# Side-chain replacements in an antibody Fv directed at a HigA-family antidote protein

The surface covered by the binder is formed by two helical stretches of the target, their adjoining loops and the N-terminal segment. One side presents glutamates beside a nonpolar patch of phenylalanine, isoleucine, proline and methionine, while the other presents arginines. The target is a bacterial addiction module antidote protein of the HigA family, and the binder is an antibody Fv.

Target sequence: MRMHNPPHPGEIIREFCIAPLNLSVTEAADALGVTRKTLSTLLNGRSGISPEMALRLSKVFGRTPEGWLRLQLQFDLWKTQQSVDIRKLKRVEANV

Starting design: VH: QITLKESGPTLVKPTQTLTLTCTVSGFSVSEAVLHWIRQPPGKALEWLGVILRSDRPTYNAAFMSRLTITKDNSKNQVVLTMNNMDPVDTATYYCARLVGIRVGHGYWGQGTLVTVSS VL: DIQMTQSPSSLSASVGDRVTITCKASQDVFTDLAWYQQKPGKAPKLLIYDASSRYTGVPDRFSGSGYGTDFTFTISSLQPEDIATYFCQQNDQLPYTFGQGTKLEIK

Backbone model:
């Protein structure tokens, strides 16, 4: 995990995919085969990239589905690290 | 049609703050995603950061404590500020425009060499 | 950060030769790899994106291939104007990272 404060994957889709192609949110949702509400929820950071959405993004905008899911993973881990305290947890070791 | 041009000081003393301006033509900075990338002499390019259309910057962790990227929409400019310059920061500094996630950086400024020395 | 390692670091070839440069990523970058040409004193010029797609205006003697961690850039018939440094870049994750470059010279 090297990226500090990574943008939500929705910002990446909005800024790197939709905007450069001069698409409206409605046009992008149509291309992805989802409702405008579904896409808007993702773009506004209220939902994440599901495996199904990763497949749709891959087909329509390119990159691999795995690459799209990695963006979501990076964001989720960084964000969770800001609020979760694991300092009291200990490594469980084998008795050998 | 689409052009980017970096401007600012070419010589900076150690510990000083560098401010570089990327002035763009043929598009609005409010509609684009712009990156700052530098190249130390004879070395690999280093990605510094990006400023999104929402004006939110994202920085390379290696530089984030010293680095600020902002936009000035009225002047159609993106501004890089880097604090506490050191001779190892001597490099050619580029701004670049993202074409899209699949294609990447299709438009680059000509670059500006910044030398950090006493 | 994803490390990008190029081989060779320099290369000398004759006009008309086939030139091959390799790039290895420290982790899977799928097809998210670009190749750039840089001439002295100039900004990088994008040649290949998405591992194998030629950017606009790039001659068809330039090609790329690969998936995952191992990538190849080829000039099918070297021309005098191809003297430059060539480098790869992964654009799979931020921070984007670049190979150290391969300096290509004509014999």
């Amino acid at each position: 995990m090297r990226m500090h404060n990574p943008p939500h994957p929705g910002e990446i889709i909005r800024e790197f995919c939709i905007a450069p192609l001069n698409l409206s949110v409605t046009e992008a949702a149509d291309a992805l085969g989802v409702t405008r509400k579904t896409l808007s929820t993702l773009l506004n950071g209220r939902s994440g990239i599901s495996p199904e959405m990763a497949l749709r993004l891959s087909k329509v905008f390119g990159r691999t589905p795995e690459g799209w899911l990695r963006l979501q993973l990076q964001f989720d881990l960084w964000k969770t690290q800001q609020s979760v305290d694991i300092r009291k947890l200990k490594r469980v070791e084998a008795n050998v | 049609q689409i052009t980017l041009k970096e401007s600012g000081p070419t010589l900076v003393k150690p510990t000083q703050t560098l401010t570089l301006t990327c002035t763009v033509s043929g598009f609005s900075v409010s509609e684009a995603v712009l990156h700052w990338i530098r190249q130390p002499p004879g070395k690999a390019l280093e990605w510094l950061g990006v400023i999104l259309r929402s004006d939110r910057p994202t920085y390379n962790a290696a530089f984030m404590s010293r680095l600020t990227i902002t936009k000035d929409n009225s002047k159609n400019q993106v501004v890089l500020t880097m604090n506490n310059m050191d001779p190892v920061d001597t490099a050619t500094y580029y701004c670049a425009r993202l074409v899209g996630i699949r294609v990447g950086h299709g438009y680059w400024g000509q670059g500006t060499l910044v030398t950090v020395s006493s | 950060d994803i490390q990008m390692t190029q081989s060779p670091s320099s290369l000398s070839a004759s006009v008309g030769d086939r030139v091959t440069i390799t790039c290895k990523a420290s982790q899977d970058v799928f097809t998210d790899l670009a190749w750039y040409q840089q001439k002295p004193g100039k900004a990088p010029k994008l040649l290949i994106y998405d591992a194998s797609s030629r950017y606009t205006g790039v001659p068809d003697r330039f090609s790329g291939s690969g998936y995952g961690t191992d990538f190849t850039f080829t000039i099918s018939s070297l021309q005098p104007e191809d003297i430059a440094t060539y480098f790869c870049q992964q654009n799979d994750q931020l921070p984007y990272t670049f190979g150290q470059g391969t300096k290509l010279e004509i014999k």

All structures and outcomes here are computed with a structural model, and although plausible, they have not been checked by experiment. Residues are numbered sequentially along each chain, not by an antibody convention. Each variant carries one replacement and is compared with the baseline, the best design up to that point. Binder residues are labelled heavy-chain or light-chain.

## The E15–F16 and R63–R70 faces of the target

Heavy-chain V33R replaces a CDR-H1 valine that rests against target E15 and F16. In this variant, predicted recognition of the target is poorer, and the starting design remains the baseline. The arginine cannot be placed reliably, so its contacts are unknown. A positive charge might seem suited to the nearby glutamate, but the long side chain probably fits badly in a space occupied by a compact valine.

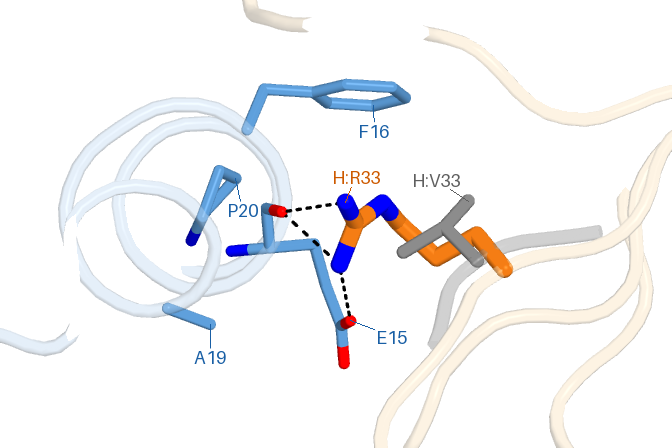
Heavy-chain V33R, with the old side chain in gray, the new one in orange, and target E15, F16, A19 and P20 in blue. Each close-up shows one of several predicted models, with close polar atoms joined by dashes; the description keeps to bonds found in a majority of the models.

Light-chain D92L replaces a CDR-L3 aspartate that forms salt bridges with target R63 and R70 and hydrogen-bonds to R63 through its backbone. As far as binding the target goes, D92L is predicted to be beneficial, and it enters the baseline. The leucine keeps the backbone bond and lies against target R63, G67 and R70, while heavy-chain I101 gains contact with target F61. One interpretation is that the salt bridges do not repay the cost of stripping water from a carboxylate at this site.

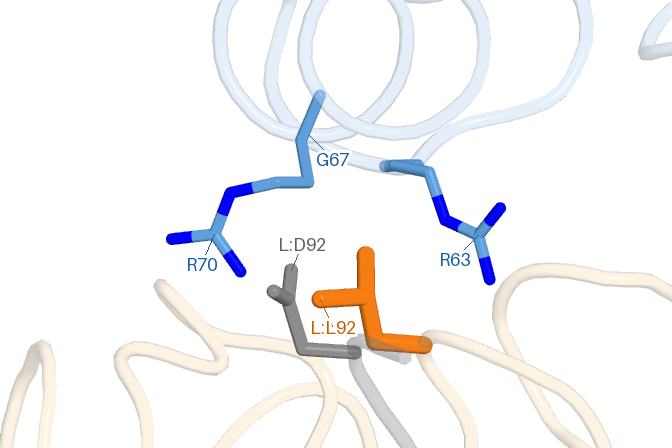
Light-chain D92L beside target R63, G67 and R70.

Heavy-chain L52F replaces a CDR-H2 leucine in contact with target E11 and E15. Against the target, the variant is computed to perform better than the baseline, and the replacement is carried forward. The phenylalanine retains both contacts and extends to target P7 and F16, and light-chain L94 now also meets P7. The broader ring probably covers the nonpolar patch more fully.

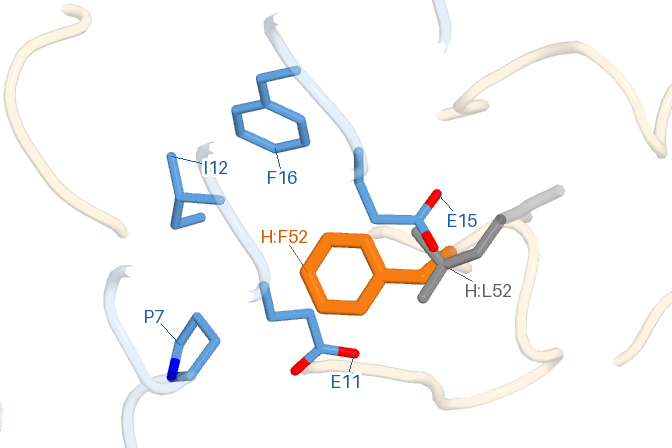
Heavy-chain L52F with target P7, E11, I12, E15 and F16.

Light-chain D32K reverses the charge of a CDR-L1 aspartate that lies against target R63 and forms a salt bridge with it. In modelled binding, the variant underperforms the baseline by a wide margin, so the aspartate stays. The position of the lysine is uncertain. The likely explanation is that an attraction to R63 is exchanged for repulsion between positive charges.

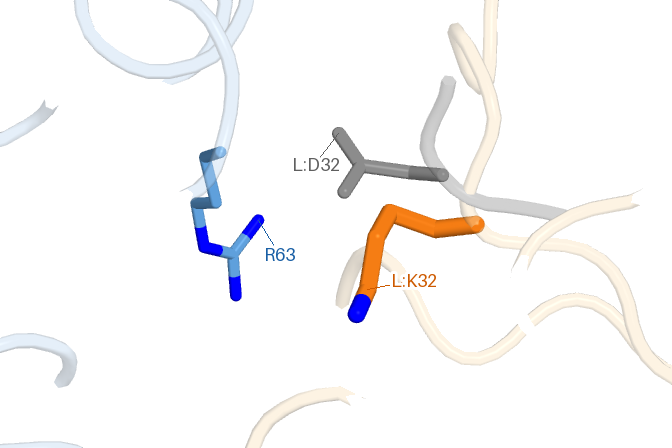
Light-chain D32K next to target R63.

Light-chain L92T puts a small polar residue in place of the leucine that contacts target R63, G67 and R70. The computed call is no appreciable difference, and leucine is retained. Threonine keeps only the backbone hydrogen bond to R63. Elsewhere, heavy-chain H35 meets target F16 and the heavy-chain S54 backbone bonds to target E15, while heavy-chain R53 loses its packing against E15 and light-chain L94 leaves target P7. Since threonine serves about as well as leucine, the earlier gain probably owes more to removing aspartate than to adding nonpolar contact.

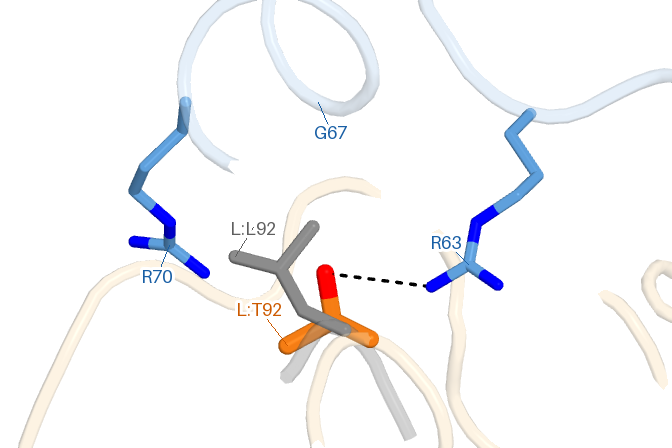
Light-chain L92T with target R63, G67 and R70.

Heavy-chain R102K exchanges basic residues in CDR-H3, where the arginine only grazes target F61 and G62. When it is introduced into the baseline, predicted binding is left essentially unchanged, and it is not adopted. The lysine brushes F61, and the heavy-chain S54 backbone gains a hydrogen bond to target E15. Such a peripheral position appears to have no particular need for a guanidinium group.

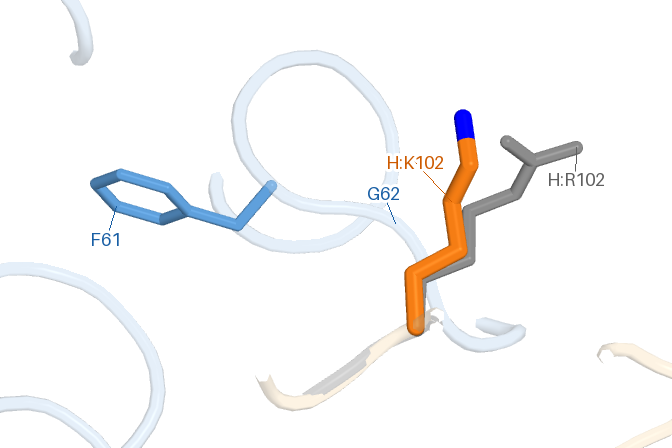
Heavy-chain R102K near target F61 and G62.

Heavy-chain V33Y places an aromatic ring at the valine adjoining target E15 and F16. In this variant, modelled recognition of the target is far poorer, and valine is kept. The tyrosine contacts target E15, F16 and P20, while heavy-chain F52 reaches target I12 and heavy-chain T58 reaches target M3. These added contacts do not explain the loss. Taken with the arginine variant, the result suggests that the position tolerates large side chains poorly.

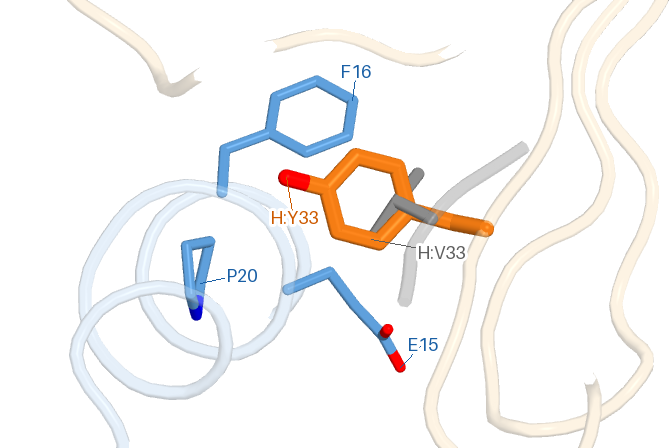
Heavy-chain V33Y with target E15, F16 and P20.

## The N-terminal patch of the target

Light-chain L94F replaces a CDR-L3 leucine that touches target M3 and P7 and bonds through its backbone to target Q74. For target binding, the replacement is expected to be beneficial, and it joins the baseline. The phenylalanine contacts target M3, P7, I12 and F16, although the bond to Q74 is no longer seen. Heavy-chain R53 gains a hydrogen bond to the backbone of target E15 and a contact with target P20, the heavy-chain S54 backbone bonds to E15, and light-chain P95 loses close contact with M3. The ring plausibly reaches further into the same nonpolar patch that heavy-chain F52 borders.

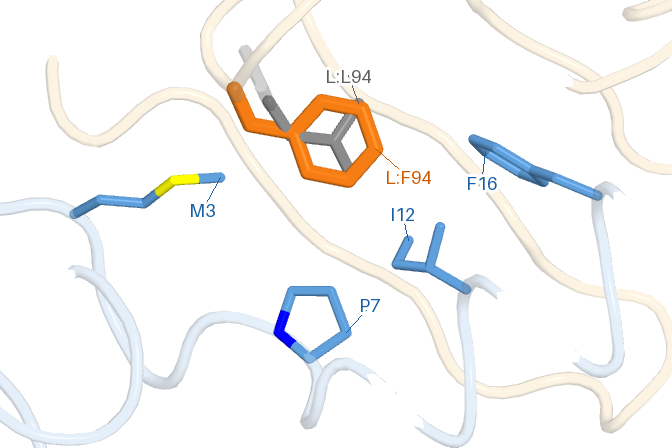
Light-chain L94F among target M3, P7, I12 and F16.

Light-chain P95S replaces the neighboring proline, now only in marginal contact with target M3. The variant is predicted to perform on par with the baseline, which keeps proline. Serine is equally marginal to M3, suggesting that neither the ring nor its rigidity contributes much here.

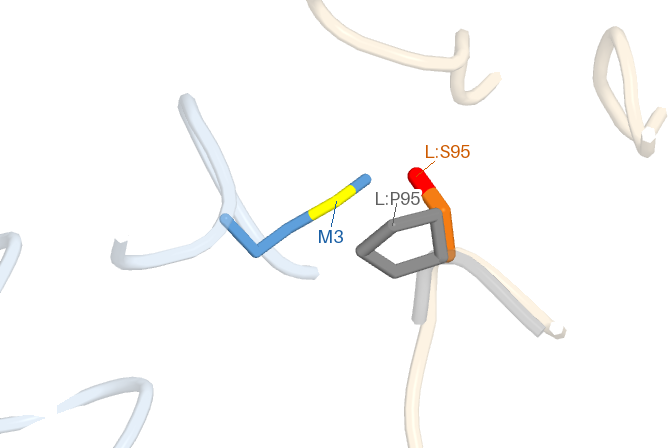
Light-chain P95S near target M3.

Heavy-chain T58I replaces a CDR-H2 threonine at the fringe of target M3 and P7. In computed binding, the variant outperforms the baseline and takes its place. The isoleucine also touches these residues only lightly, while heavy-chain R56 settles against target E11 and heavy-chain F52 loses contact with P7. The contacts give no clear explanation. Possibly a side chain that keeps the branching of threonine without its hydroxyl better suits the nonpolar surroundings.

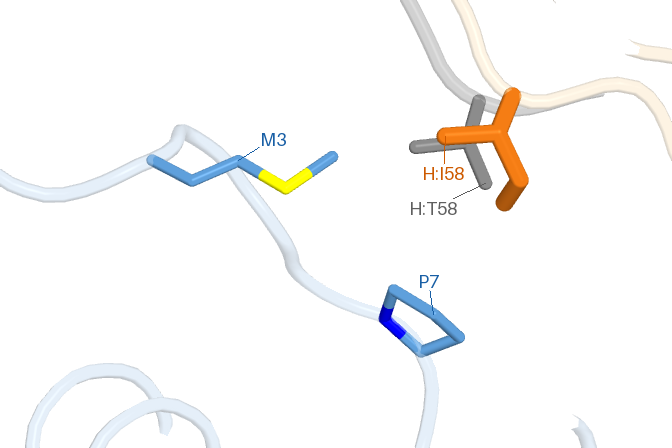
Heavy-chain T58I with target M3 and P7.

## CDR-H3, CDR-L3 and CDR-H2

Heavy-chain V99L lengthens a CDR-H3 residue that scarcely reaches target P20. The predicted call is no real difference, and valine remains. Leucine makes the same glancing approach, so the added carbon apparently finds no target surface to cover.

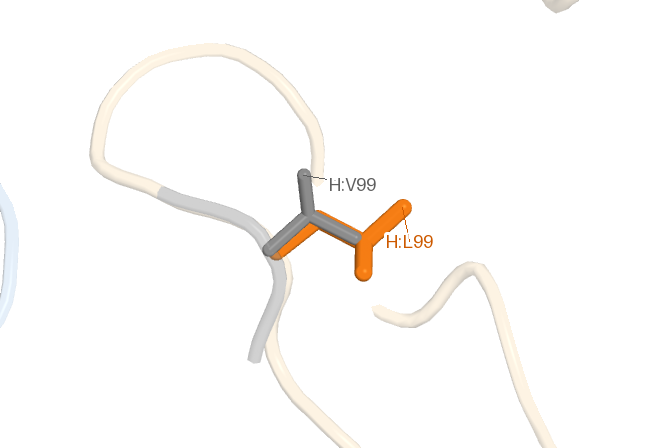
Close-up of heavy-chain V99L.

Light-chain L92D restores the starting aspartate in place of the leucine, which contacts target R63, G67 and R70 and bonds to R63 through its backbone. When it is introduced into the baseline, modelled binding is weakened, so leucine is kept. The aspartate forms a salt bridge with R70 but lacks the packing and the backbone bond. Light-chain Q93 also loses a hydrogen bond to R70, and heavy-chain R102 loses contact with target G62. Aspartate thus trails leucine in two backgrounds, supporting the inference that this site prefers an uncharged residue despite the adjacent arginines.

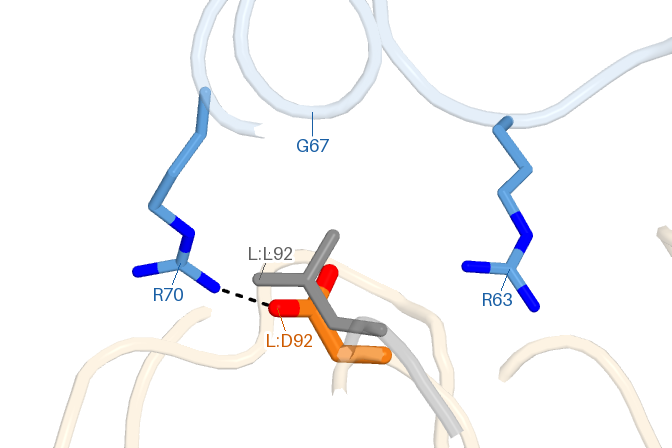
Light-chain L92D beside target R63, G67 and R70.

Heavy-chain S54G removes the side chain of a CDR-H2 serine whose backbone hydrogen-bonds to target E15. In this variant, predicted recognition of the target is intact, and the baseline is unchanged. Glycine retains only a faint contact with E15. The bond comes and goes among other variants as well, so it probably contributes little.

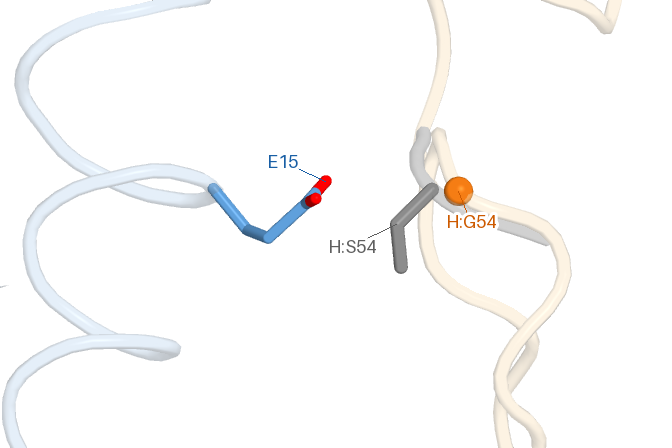
Heavy-chain S54G next to target E15.

Heavy-chain G100N adds a side chain to a CDR-H3 glycine that skirts target F16 and P20. As far as binding goes, the replacement is computed to be neutral, and it is not carried forward. Asparagine remains at the edge of both residues, while heavy-chain R102 loses packing against target G62 and light-chain L92 against target R63. There seems to be room for the amide but no partner for it.

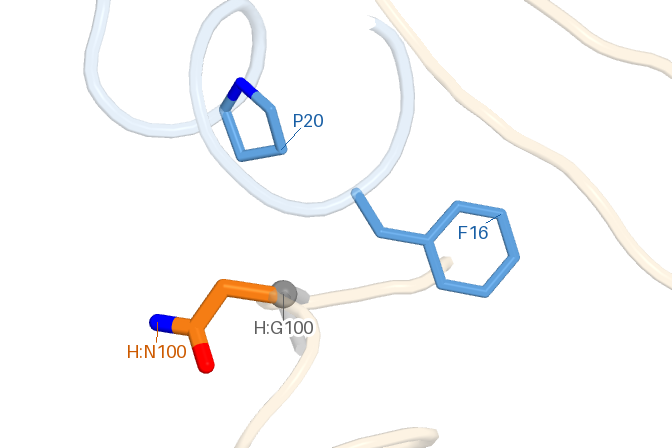
Heavy-chain G100N near target F16 and P20.

Heavy-chain R56K replaces a CDR-H2 arginine that lies along target E11 and forms a salt bridge with it. Against the target, the variant is expected to match the baseline, and arginine stays. Lysine preserves both interactions, although heavy-chain F52 loses contact with E11. Either basic side chain appears able to pair with this glutamate.

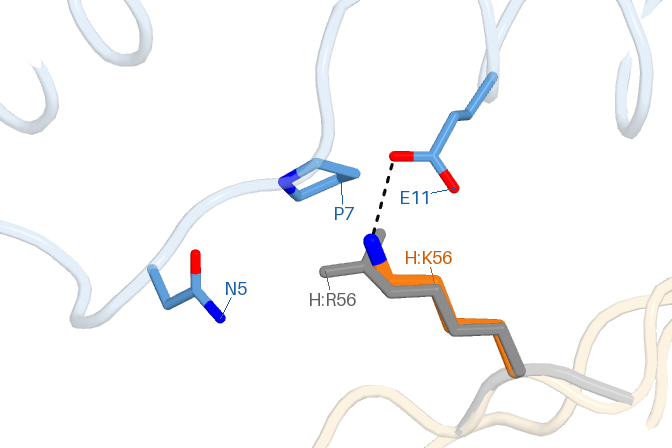
Heavy-chain R56K with target N5, P7 and E11.

Heavy-chain P57K replaces the next residue in CDR-H2, a proline with no persistent target contact. The variant's predicted binding surpasses that of the baseline, and the replacement is adopted. Lysine does not engage the target consistently either. Heavy-chain R56 gains a hydrogen bond to the backbone of target N5, whereas heavy-chain V33 and light-chain F94 lose contact with target F16, and heavy-chain F52 with target E11. The effect is presumably indirect, perhaps a loop adjustment permitted by removing proline, but the contacts do not establish this.

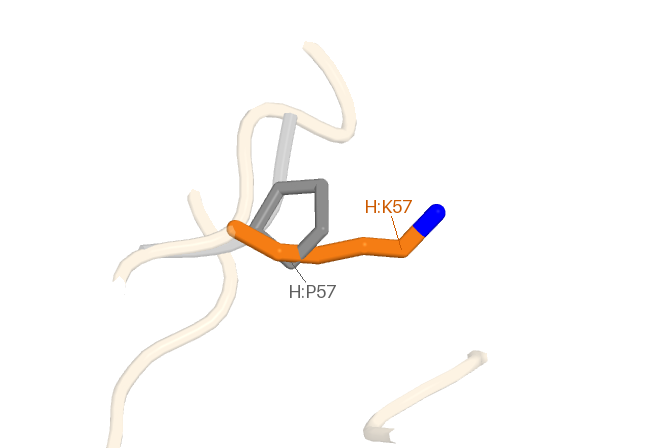
Close-up of heavy-chain P57K.

Light-chain N91S shortens a CDR-L3 asparagine whose backbone hydrogen-bonds to target R63. The modelled call is worse, and asparagine is retained. Serine preserves that bond, but the one from the backbone of neighboring light-chain L92 to R63 is lost. The asparagine side chain may help hold the loop in a shape that presents its backbone to the arginine.

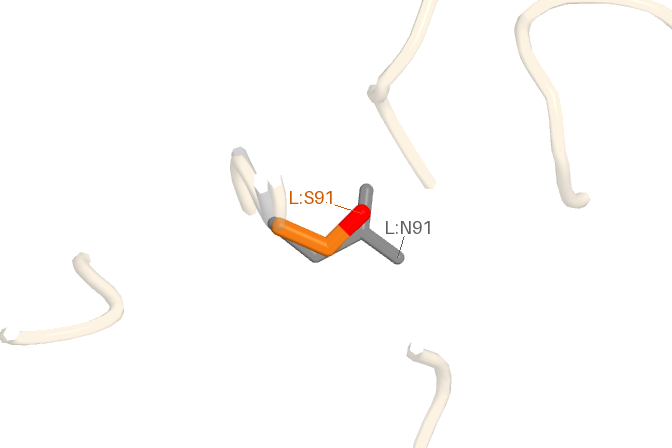
Close-up of light-chain N91S.

## The whole interface

The best design combines heavy-chain L52F, P57K and T58I with light-chain D92L and L94F. Its predicted binding is far better than that of the starting design, and its interface is modelled with confidence.

Final design: VH: QITLKESGPTLVKPTQTLTLTCTVSGFSVSEAVLHWIRQPPGKALEWLGVIFRSDRKIYNAAFMSRLTITKDNSKNQVVLTMNNMDPVDTATYYCARLVGIRVGHGYWGQGTLVTVSS VL: DIQMTQSPSSLSASVGDRVTITCKASQDVFTDLAWYQQKPGKAPKLLIYDASSRYTGVPDRFSGSGYGTDFTFTISSLQPEDIATYFCQQNLQFPYTFGQGTKLEIK

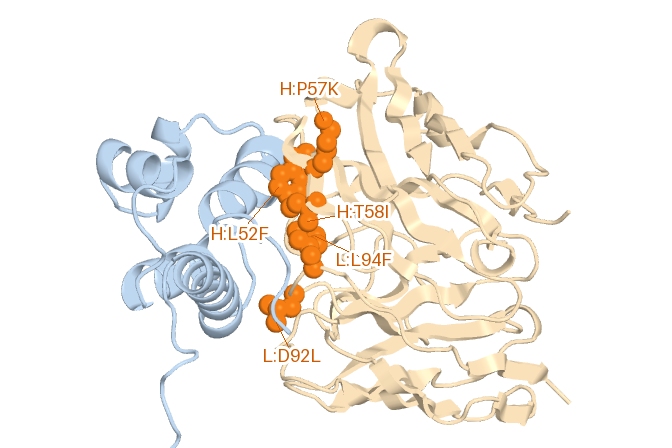
The final complex, with the target in pale blue, the binder in pale orange, and side chains that differ from the start as orange spheres.

Over the nonpolar patch of the target, the predictions favor aromatic or branched hydrophobic side chains. In the final model, heavy-chain F52 covers target E15 and F16, light-chain F94 covers target M3, P7 and I12, and heavy-chain I58 adjoins M3 and P7. Nearby, arginine and lysine serve about equally at heavy-chain 56 opposite target E11, and lysine is preferred to proline at heavy-chain 57. Heavy-chain R53 at target E15, heavy-chain I101 between target F16 and R63, and light-chain F30 along target T64 to R70 also make extensive contacts, although no variant tests them.

Around target R63, the predictions favor aspartate at light-chain 32, asparagine at light-chain 91, and an uncharged residue such as leucine or threonine at light-chain 92. The replacements tried at heavy-chain 54, 99, 100 and 102 and at light-chain 95 make little computed difference. The choices to avoid, on these predictions, are a large side chain in place of valine at heavy-chain 33, a positive charge at light-chain 32, shortening light-chain 91 to serine, and aspartate at light-chain 92.